How can an antibody grip a surface where acidic side chains, which are costly to strip of water, lie beside exposed backbone and nonpolar groups? This is the problem posed by a largely loop-built site on an iron-binding zinc finger CDGSH type domain-containing protein. All structures and binding effects described here are computed predictions, not measurements.

The target sequence is: MESFKDPGQIFAYGAAFASLAYALYTKWQVCSLSAKINHTIQKDNAKVVHSFDMEDLGNNETFCRCWKSKKFPYCDGAHNKHNKETGDNIGPLIIKQKAA

The starting antibody Fv is: VH: EVQLLESGGGLVQPGGSLRLSCAASGFISPFSVLSWVRQAPGKGLEWVSSIGVYNGRIYYADSVKGRFTISRDNSKNTLYLQMNSLRAEDTAVYYCARRNIMHIEGGKGSVVWGQGTTVTVSS VL: QAVLTQPASLSASPGASASLTCTLRSGINVGDKSIKWYQQKPGSPPQYLLRYYSDSDKQQGSGVPSRFSGSKDASANAGILLISGLQSEDEADYYCMILHSKREVFGGGTKLTVL

The predicted pose of the binder on its target:
Amino acid sequence: MESFKDPGQIFAYGAAFASLAYALYTKWQVCSLSAKINHTIQKDNAKVVHSFDMEDLGNNETFCRCWKSKKFPYCDGAHNKHNKETGDNIGPLIIKQKAA
Amino acid sequence: EVQLLESGGGLVQPGGSLRLSCAASGFISPFSVLSWVRQAPGKGLEWVSSIGVYNGRIYYADSVKGRFTISRDNSKNTLYLQMNSLRAEDTAVYYCARRNIMHIEGGKGSVVWGQGTTVTVSS
Amino acid sequence: QAVLTQPASLSASPGASASLTCTLRSGINVGDKSIKWYQQKPGSPPQYLLRYYSDSDKQQGSGVPSRFSGSKDASANAGILLISGLQSEDEADYYCMILHSKREVFGGGTKLTVL
Repeated sequence: MESFKDPGQIFAYGAAFASLAYALYTKWQVCSLSAKINHTIQKDNAKVVHSFDMEDLGNNETFCRCWKSKKFPYCDGAHNKHNKETGDNIGPLIIKQKAA
Repeated sequence: EVQLLESGGGLVQPGGSLRLSCAASGFISPFSVLSWVRQAPGKGLEWVSSIGVYNGRIYYADSVKGRFTISRDNSKNTLYLQMNSLRAEDTAVYYCARRNIMHIEGGKGSVVWGQGTTVTVSS
Repeated sequence: QAVLTQPASLSASPGASASLTCTLRSGINVGDKSIKWYQQKPGSPPQYLLRYYSDSDKQQGSGVPSRFSGSKDASANAGILLISGLQSEDEADYYCMILHSKREVFGGGTKLTVL
């Protein structure tokens, strides 16, 4: 009893599987890249940490939450472009100190 | 790498005026505070004045307030100290320093000092 | 009362450790302050050594050997500069600095002698 399928049919199933596997891999790759928030800042570091002493800050400081400011970690308005392009709602972090 | 060079020191009579300059070679980031720190002969370090690069905030030591004016040239990397109504106790080596107020984990060189310029106030 | 107090001098042997203290005035909590340390040799400008706020928030100066380290003694309300494995070139004046009321405040300095 011989149960071999037509060589053309076996080739077609193999091509369909390879195409599906490639599509799933490509989708996973795109999803993994789009999950990142920080694309450019200090990528040589294991994590990006910026700290300030409170005495060094002015009475009204505005910090970036979009990771796209050219003055990172200060806000430069880059969140406006990000929101327009993506439909997101990112705003800055504002830190105020009491007036003396 | 930032390097700082002071100039404009000299001998001046009490009540006189002198303008110090601090030229920076290299990039001064917005996270910088530029300071003048002086050292009288045989004495310790004494902060004189500072200016924030980004926020422009200016502070003075009480001993110089009203007599000294710190400023910065917007078009270049140069810090100034205008010293008026000079007194004998203003005699010192004057250093400029750049301090980075943003601390980065594993970062280097948060404070850079110049070589100093000598001011002598004497009759 | 001075904002920062440092002992005027300290002596230690080569290869030993020196612990330099920087005591804050009553009413100023060392736990709230970032302590900066500077080294100055005769005829030279000061050089930055390190900053210490906490074990997770500290910074070594460029080219500064790891045998220089910062800490705090909360019970003494003091910042501490530890220099281990003392070498003859460590003989210098050492200044601490904090920010207080938006002003830079230096200690009086400690002359370290390596004998």

Numbering is sequential along each chain, and binder residues are marked VH or VL. At the start, CDR-H3 lies along target residues Val49 to Asp56, the other VH loops reach target Gly58, Pro73 and Tyr74, and VL lysines pair with target Asp53 and Glu55. Each candidate is built on the best design so far and compared with it.

Would VH p.Arg99Tyr be a gain or a loss for binding to the target? A predicted loss. In CDR-H3, VH Arg99 forms a salt bridge with target Asp56, whereas the tyrosine candidate cannot be placed reliably. Losing the charge pair is a plausible cause, and arginine stays.

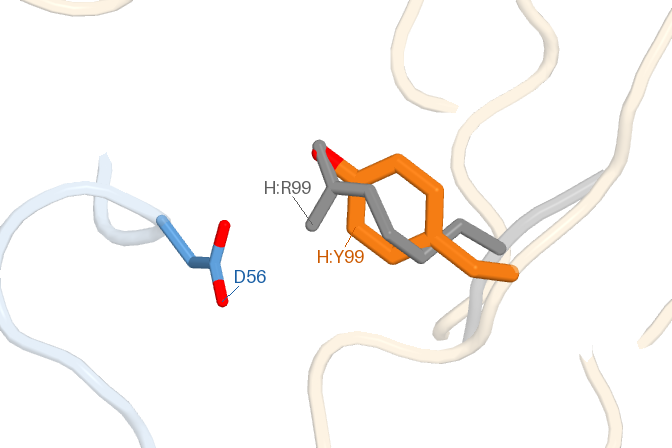
VH p.Arg99Tyr is shown with target Asp56, the old side chain in gray, the new one in orange and the target residue in blue. These views use one predicted model apiece and draw its polar contacts as dashes; only those that persist from model to model count as bonds in the text.

Relative to the best design so far, is VH p.His103Pro + p.Glu105Leu a tighter or a looser binder? Looser, by prediction. In CDR-H3, VH His103 rests against target Ser51, pairs backbones with it and hydrogen-bonds to target Asp53. VH Glu105 touches target Val49 and has a backbone hydrogen bond to target Asn45. The new arrangement is uncertain. Proline lacks an amide hydrogen and could disturb backbone pairing, but this candidate cannot separate the two replacements. Neither is kept.

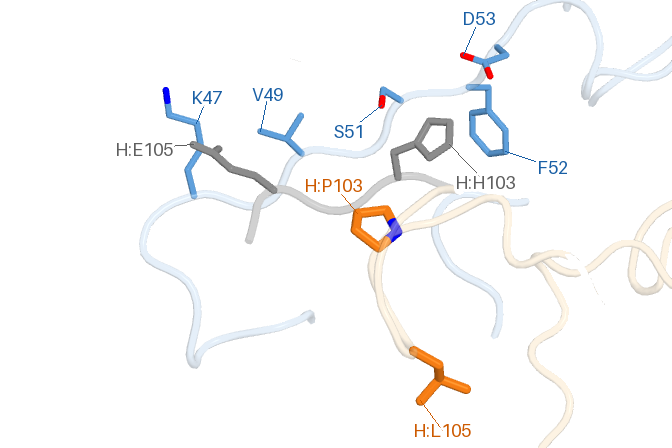
VH p.His103Pro + p.Glu105Leu is shown with target Lys47, Val49, Ser51, Phe52 and Asp53.

Where does VH p.Glu105Ile stand relative to the best design so far? Far ahead in predicted binding, and it is carried forward. The bond to target Asn45 gives way to a backbone-to-backbone hydrogen bond with target Val49, and isoleucine nestles against target Val49 and Ser51. Its nonpolar, beta-branched side chain probably suits both the neighboring valine and an extended backbone. The gain comes even though VL Ser101 loses its backbone hydrogen bond to target Glu55.

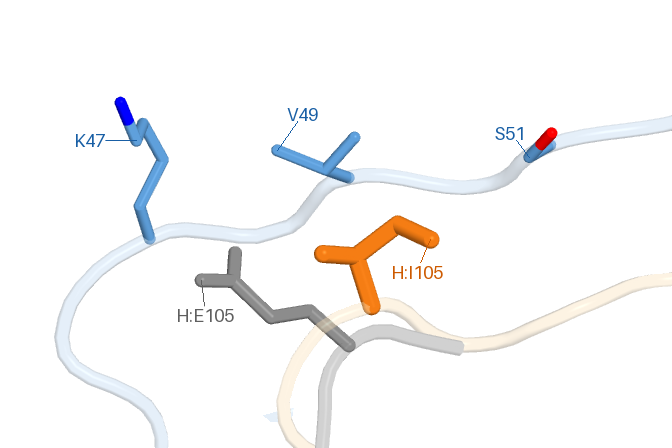
VH p.Glu105Ile is shown with target Lys47, Val49 and Ser51.

Does VL p.His100Gly improve binding to the target? Yes, modelled binding improves, and glycine is kept. This CDR-L3 histidine has no stable target contact, and glycine only grazes target Glu55, while VL Lys102 loses its hydrogen bond to the backbone of target Leu57. These contacts do not explain the gain, though glycine might let the loop settle with less strain.

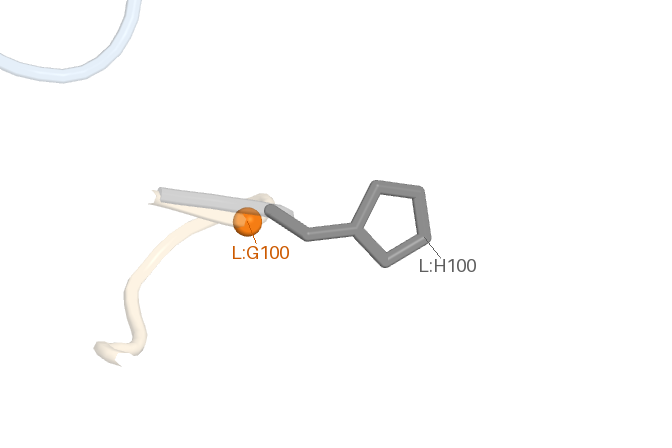
VL p.His100Gly is shown, with no target residue near enough to draw.

Is VH p.Phe31Val + p.Tyr54Met deleterious to binding? No, it is predicted to be advantageous, and both replacements are carried forward. In CDR-H1, valine keeps phenylalanine's contacts with target Pro73 and Tyr74 but gives up target Phe52. In CDR-H2, methionine lies against target Lys71 and Tyr74, which tyrosine only brushes. VH Pro30 also gains contact with target Tyr74. Smaller or more flexible side chains may fit better around that ring, although neither replacement can be credited alone.

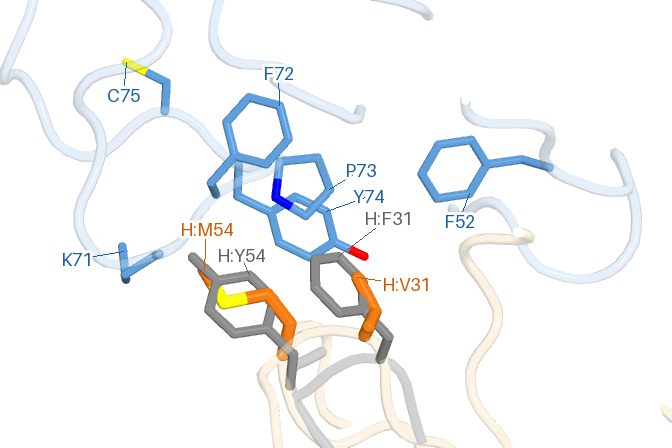
VH p.Phe31Val + p.Tyr54Met is shown with target Phe52 and Lys71 through Cys75.

How does VL p.Asp57Asn alter the interaction with the target? It leaves the computed interaction essentially unaltered, so aspartate stays. Both residues hydrogen-bond to target Ser51 from CDR-L2, which suggests that this contact does not need a negative charge.

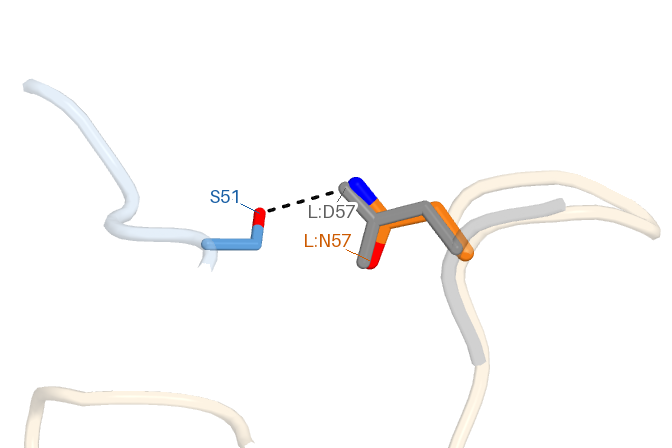
VL p.Asp57Asn is shown with target Ser51.

Would VH p.Arg57Leu be a gain or a loss for binding? Neither one, as modelled, and arginine is retained. In CDR-H2, arginine leans on target Gly58, which leucine scarcely reaches. Elsewhere, VL Lys102 gains contact with target Ala100. The changes may offset each other, or both may matter little.

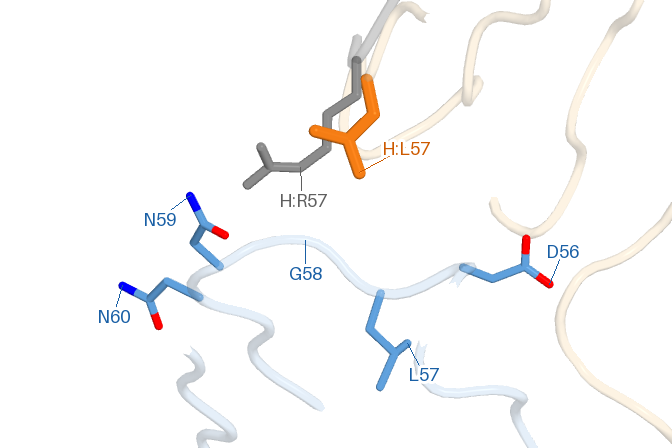
VH p.Arg57Leu is shown with target Asp56 through Asn60.

Is the VL p.Asp32Lys candidate a tighter or a looser binder? Neither; its predicted affinity roughly matches the best design so far, which stands. Reversing this CDR-L1 charge might seem useful near target Glu55, but both side chains only skim that residue, and lysine forms no salt bridge.

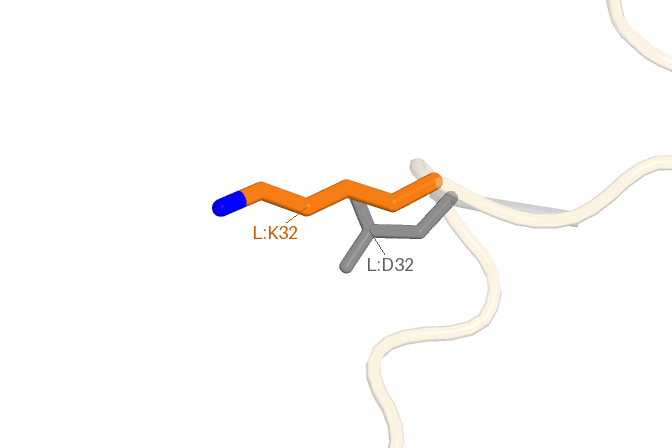
VL p.Asp32Lys is shown, with no target residue near enough to draw.

Where does VH p.Pro30Asp stand relative to the best design so far? About level in computed binding, so proline remains. This CDR-H1 proline contacts target Lys71 and Tyr74. Aspartate keeps only the tyrosine contact, and VH Met54 also loses touch with target Lys71. Packing against that lysine therefore appears dispensable.

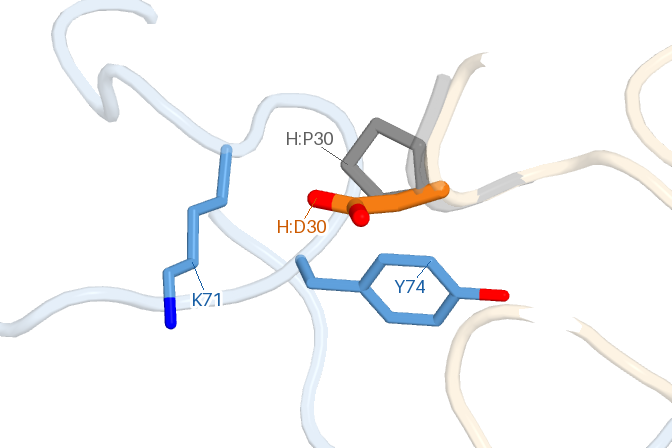
VH p.Pro30Asp is shown with target Lys71 and Tyr74.

Does VL p.Asp32Asn improve binding to the target? No, predicted binding is on a par, and aspartate stays. The neutral amide has the same glancing contact with target Glu55 as the acid. Together with the lysine result, this suggests that charge counts for little at this edge of the interface.

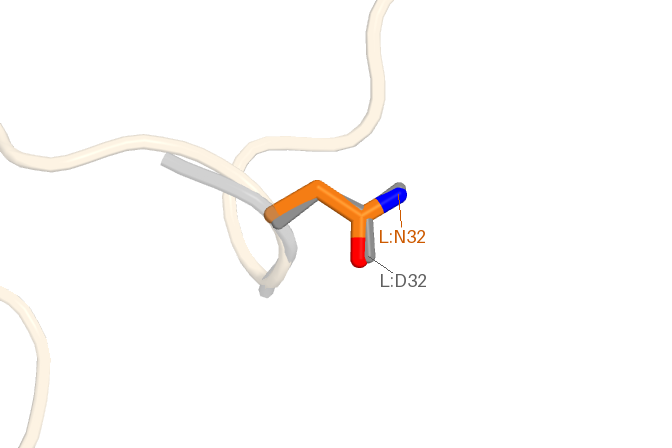
VL p.Asp32Asn is shown, with no target residue near enough to draw.

Is VH p.Ile104Val deleterious to binding? No, it is modelled as neutral, and isoleucine is retained. Both of these branched side chains sit against target Gln42 from CDR-H3, so isoleucine's extra carbon seems to add little.

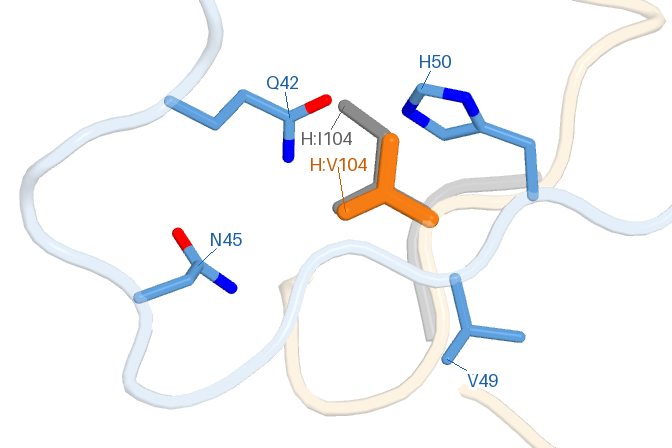
VH p.Ile104Val is shown with target Gln42, Asn45, Val49 and His50.

How does VH p.His103Lys alter the interaction with the target? The predicted interaction is greatly diminished, so histidine stays. Lysine preserves the backbone pairing and packing with target Ser51, and replaces the hydrogen bond to target Asp53 with a salt bridge. However, VL Ser34 loses its own hydrogen bond to that aspartate. Histidine's compact ring may fit a shared polar network that a long, charged side chain disrupts. A new salt bridge need not be a net gain.

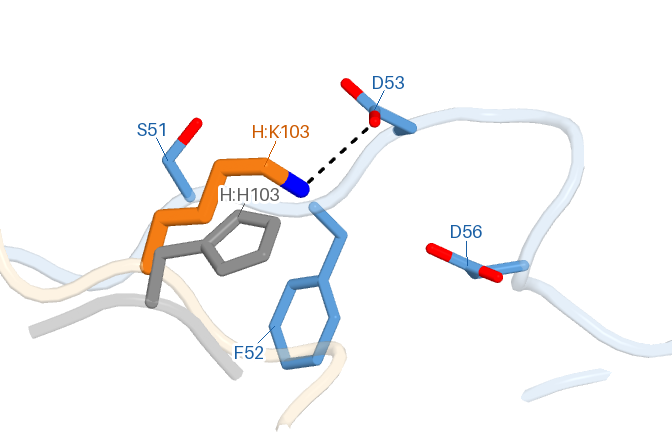
VH p.His103Lys is shown with target Ser51, Phe52, Asp53 and Asp56.

Would VL p.Asp57Phe be a gain or a loss for binding? A computed loss, and it is set aside. Phenylalanine lies against target Ser51 but cannot supply aspartate's hydrogen bond. Depriving the serine of a polar partner probably costs more than is recovered by a new salt bridge between VL Arg51 and target Asp53.

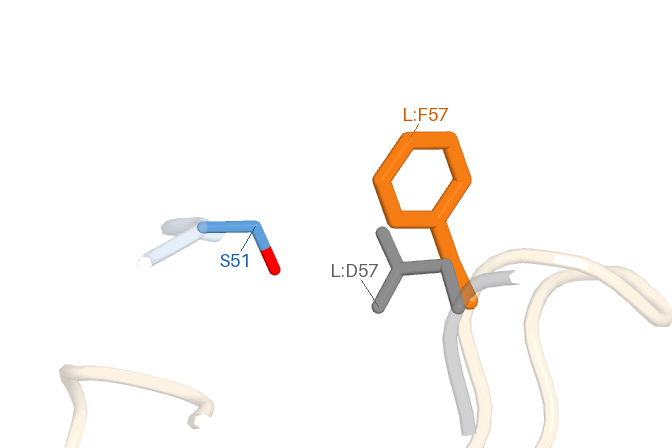
VL p.Asp57Phe is shown with target Ser51.

Is VH p.Arg57Ile + p.His103Ser a tighter or a looser binder than the best design so far? Much looser, by prediction, and neither replacement is kept. Isoleucine retains only a trace of arginine's contact with target Gly58. Serine keeps histidine's contacts with target Ser51 but loses the hydrogen bond to target Asp53, and VH Pro30 parts from target Tyr74. Since leucine is tolerated at VH position 57, serine is the likelier cause, although it is not tested alone.

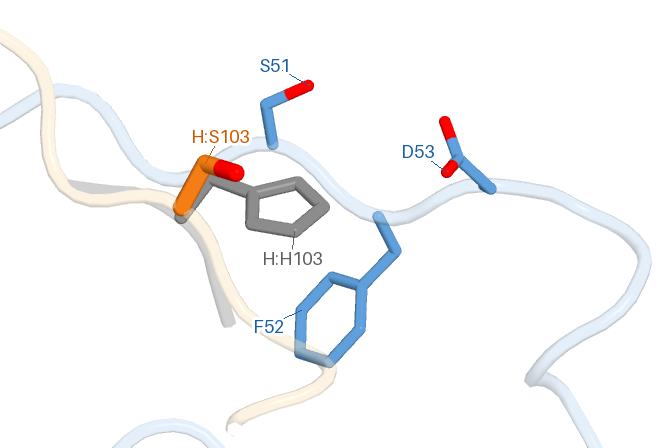
VH p.His103Ser is shown with target Ser51, Phe52 and Asp53.

Where does VH p.His103Glu stand relative to the best design so far? Far behind in modelled binding, so histidine again remains. Whereas histidine engages target Ser51 and Asp53, the glutamate candidate has no dependable bound geometry. Repulsion from target Asp53 is a reasonable inference, but the lysine result suggests that shape matters here as well as charge.

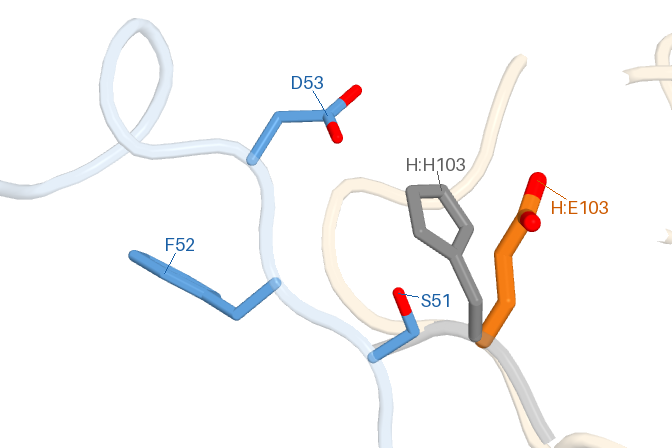
VH p.His103Glu is shown with target Ser51, Phe52 and Asp53.

Does VL p.Asp57Gly improve binding to the target? No, predicted binding declines, and aspartate stays. Glycine loses the hydrogen bond to target Ser51 and makes no lasting contact, although VL Arg51 again gains a salt bridge to target Asp53. With asparagine tolerated and both phenylalanine and glycine disfavored, the hydrogen bond offers the simplest explanation.

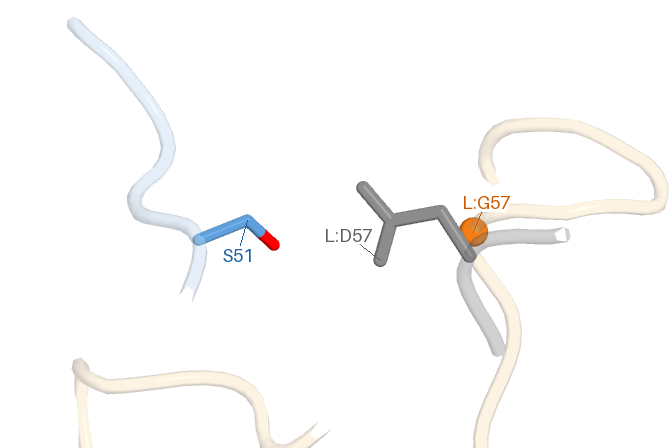
VL p.Asp57Gly is shown with target Ser51.

Is VH p.Gly107Asn deleterious to binding? No, it is expected to be neutral, and glycine remains. This CDR-H3 glycine has no persistent target contact, while asparagine hydrogen-bonds to target Asn45. The bond may merely repay the cost of displacing water and ordering the side chain.

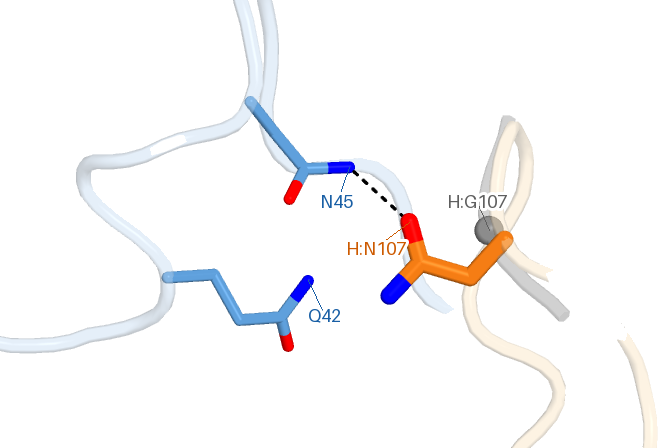
VH p.Gly107Asn is shown with target Gln42 and Asn45.

How does VH p.Ile101Lys + VL p.Asp32His alter the interaction with the target? The computed interaction is about the same, and neither replacement is adopted. In CDR-H3, lysine preserves isoleucine's packing against target Phe52 and Asp56, presumably through its hydrocarbon stem, without forming a salt bridge. In CDR-L1, histidine only brushes target Glu55, as aspartate does.

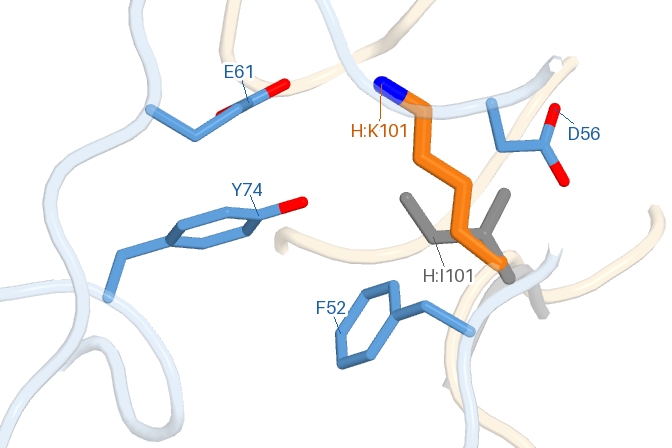
VH p.Ile101Lys is shown with target Phe52, Asp56, Glu61 and Tyr74.

The best design overall carries VH p.Phe31Val + p.Tyr54Met + p.Glu105Ile together with VL p.His100Gly. It is predicted to bind far better than the start, with moderate confidence in the modelled interface.

Its sequence is: VH: EVQLLESGGGLVQPGGSLRLSCAASGFISPVSVLSWVRQAPGKGLEWVSSIGVMNGRIYYADSVKGRFTISRDNSKNTLYLQMNSLRAEDTAVYYCARRNIMHIIGGKGSVVWGQGTTVTVSS VL: QAVLTQPASLSASPGASASLTCTLRSGINVGDKSIKWYQQKPGSPPQYLLRYYSDSDKQQGSGVPSRFSGSKDASANAGILLISGLQSEDEADYYCMILGSKREVFGGGTKLTVL

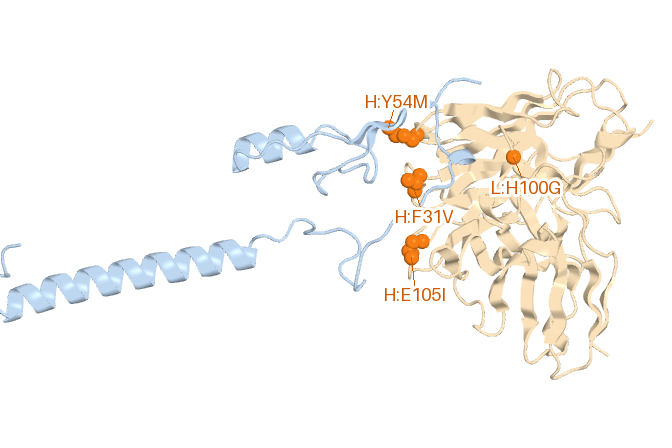
The whole final complex is shown with the target in pale blue, the binder in pale orange and the side chains that differ from the start as orange spheres.

The predictions favor a binder whose CDR-H3 pairs its backbone with target Val49 and Ser51. Along that stretch, they prefer a branched, nonpolar isoleucine at VH position 105 and a histidine at VH position 103 that hydrogen-bonds to target Asp53. Beside them, VH Met102 covers target His50, Phe52 and Pro73, though its contribution is untested.

Around this core, they favor the positive charge of VH Arg99 opposite target Asp56, and a small hydrogen-bonding side chain, aspartate or asparagine, at VL position 57 opposite target Ser51. VL Lys33 and VL Ser34, also untested, partner target Glu55 and Asp53 respectively. Near target Tyr74, VH Val31 and VH Met54 are jointly preferred to the aromatic pair, and glycine is preferred to histidine at VL position 100.

The predictions give little reason to change the charge at VL position 32 or to add a peripheral hydrogen bond at VH position 107. They argue against trading VH Arg99 for tyrosine, against removing the polar group at VL position 57 and, most strongly, against replacing VH His103, even with a residue whose charge complements the target.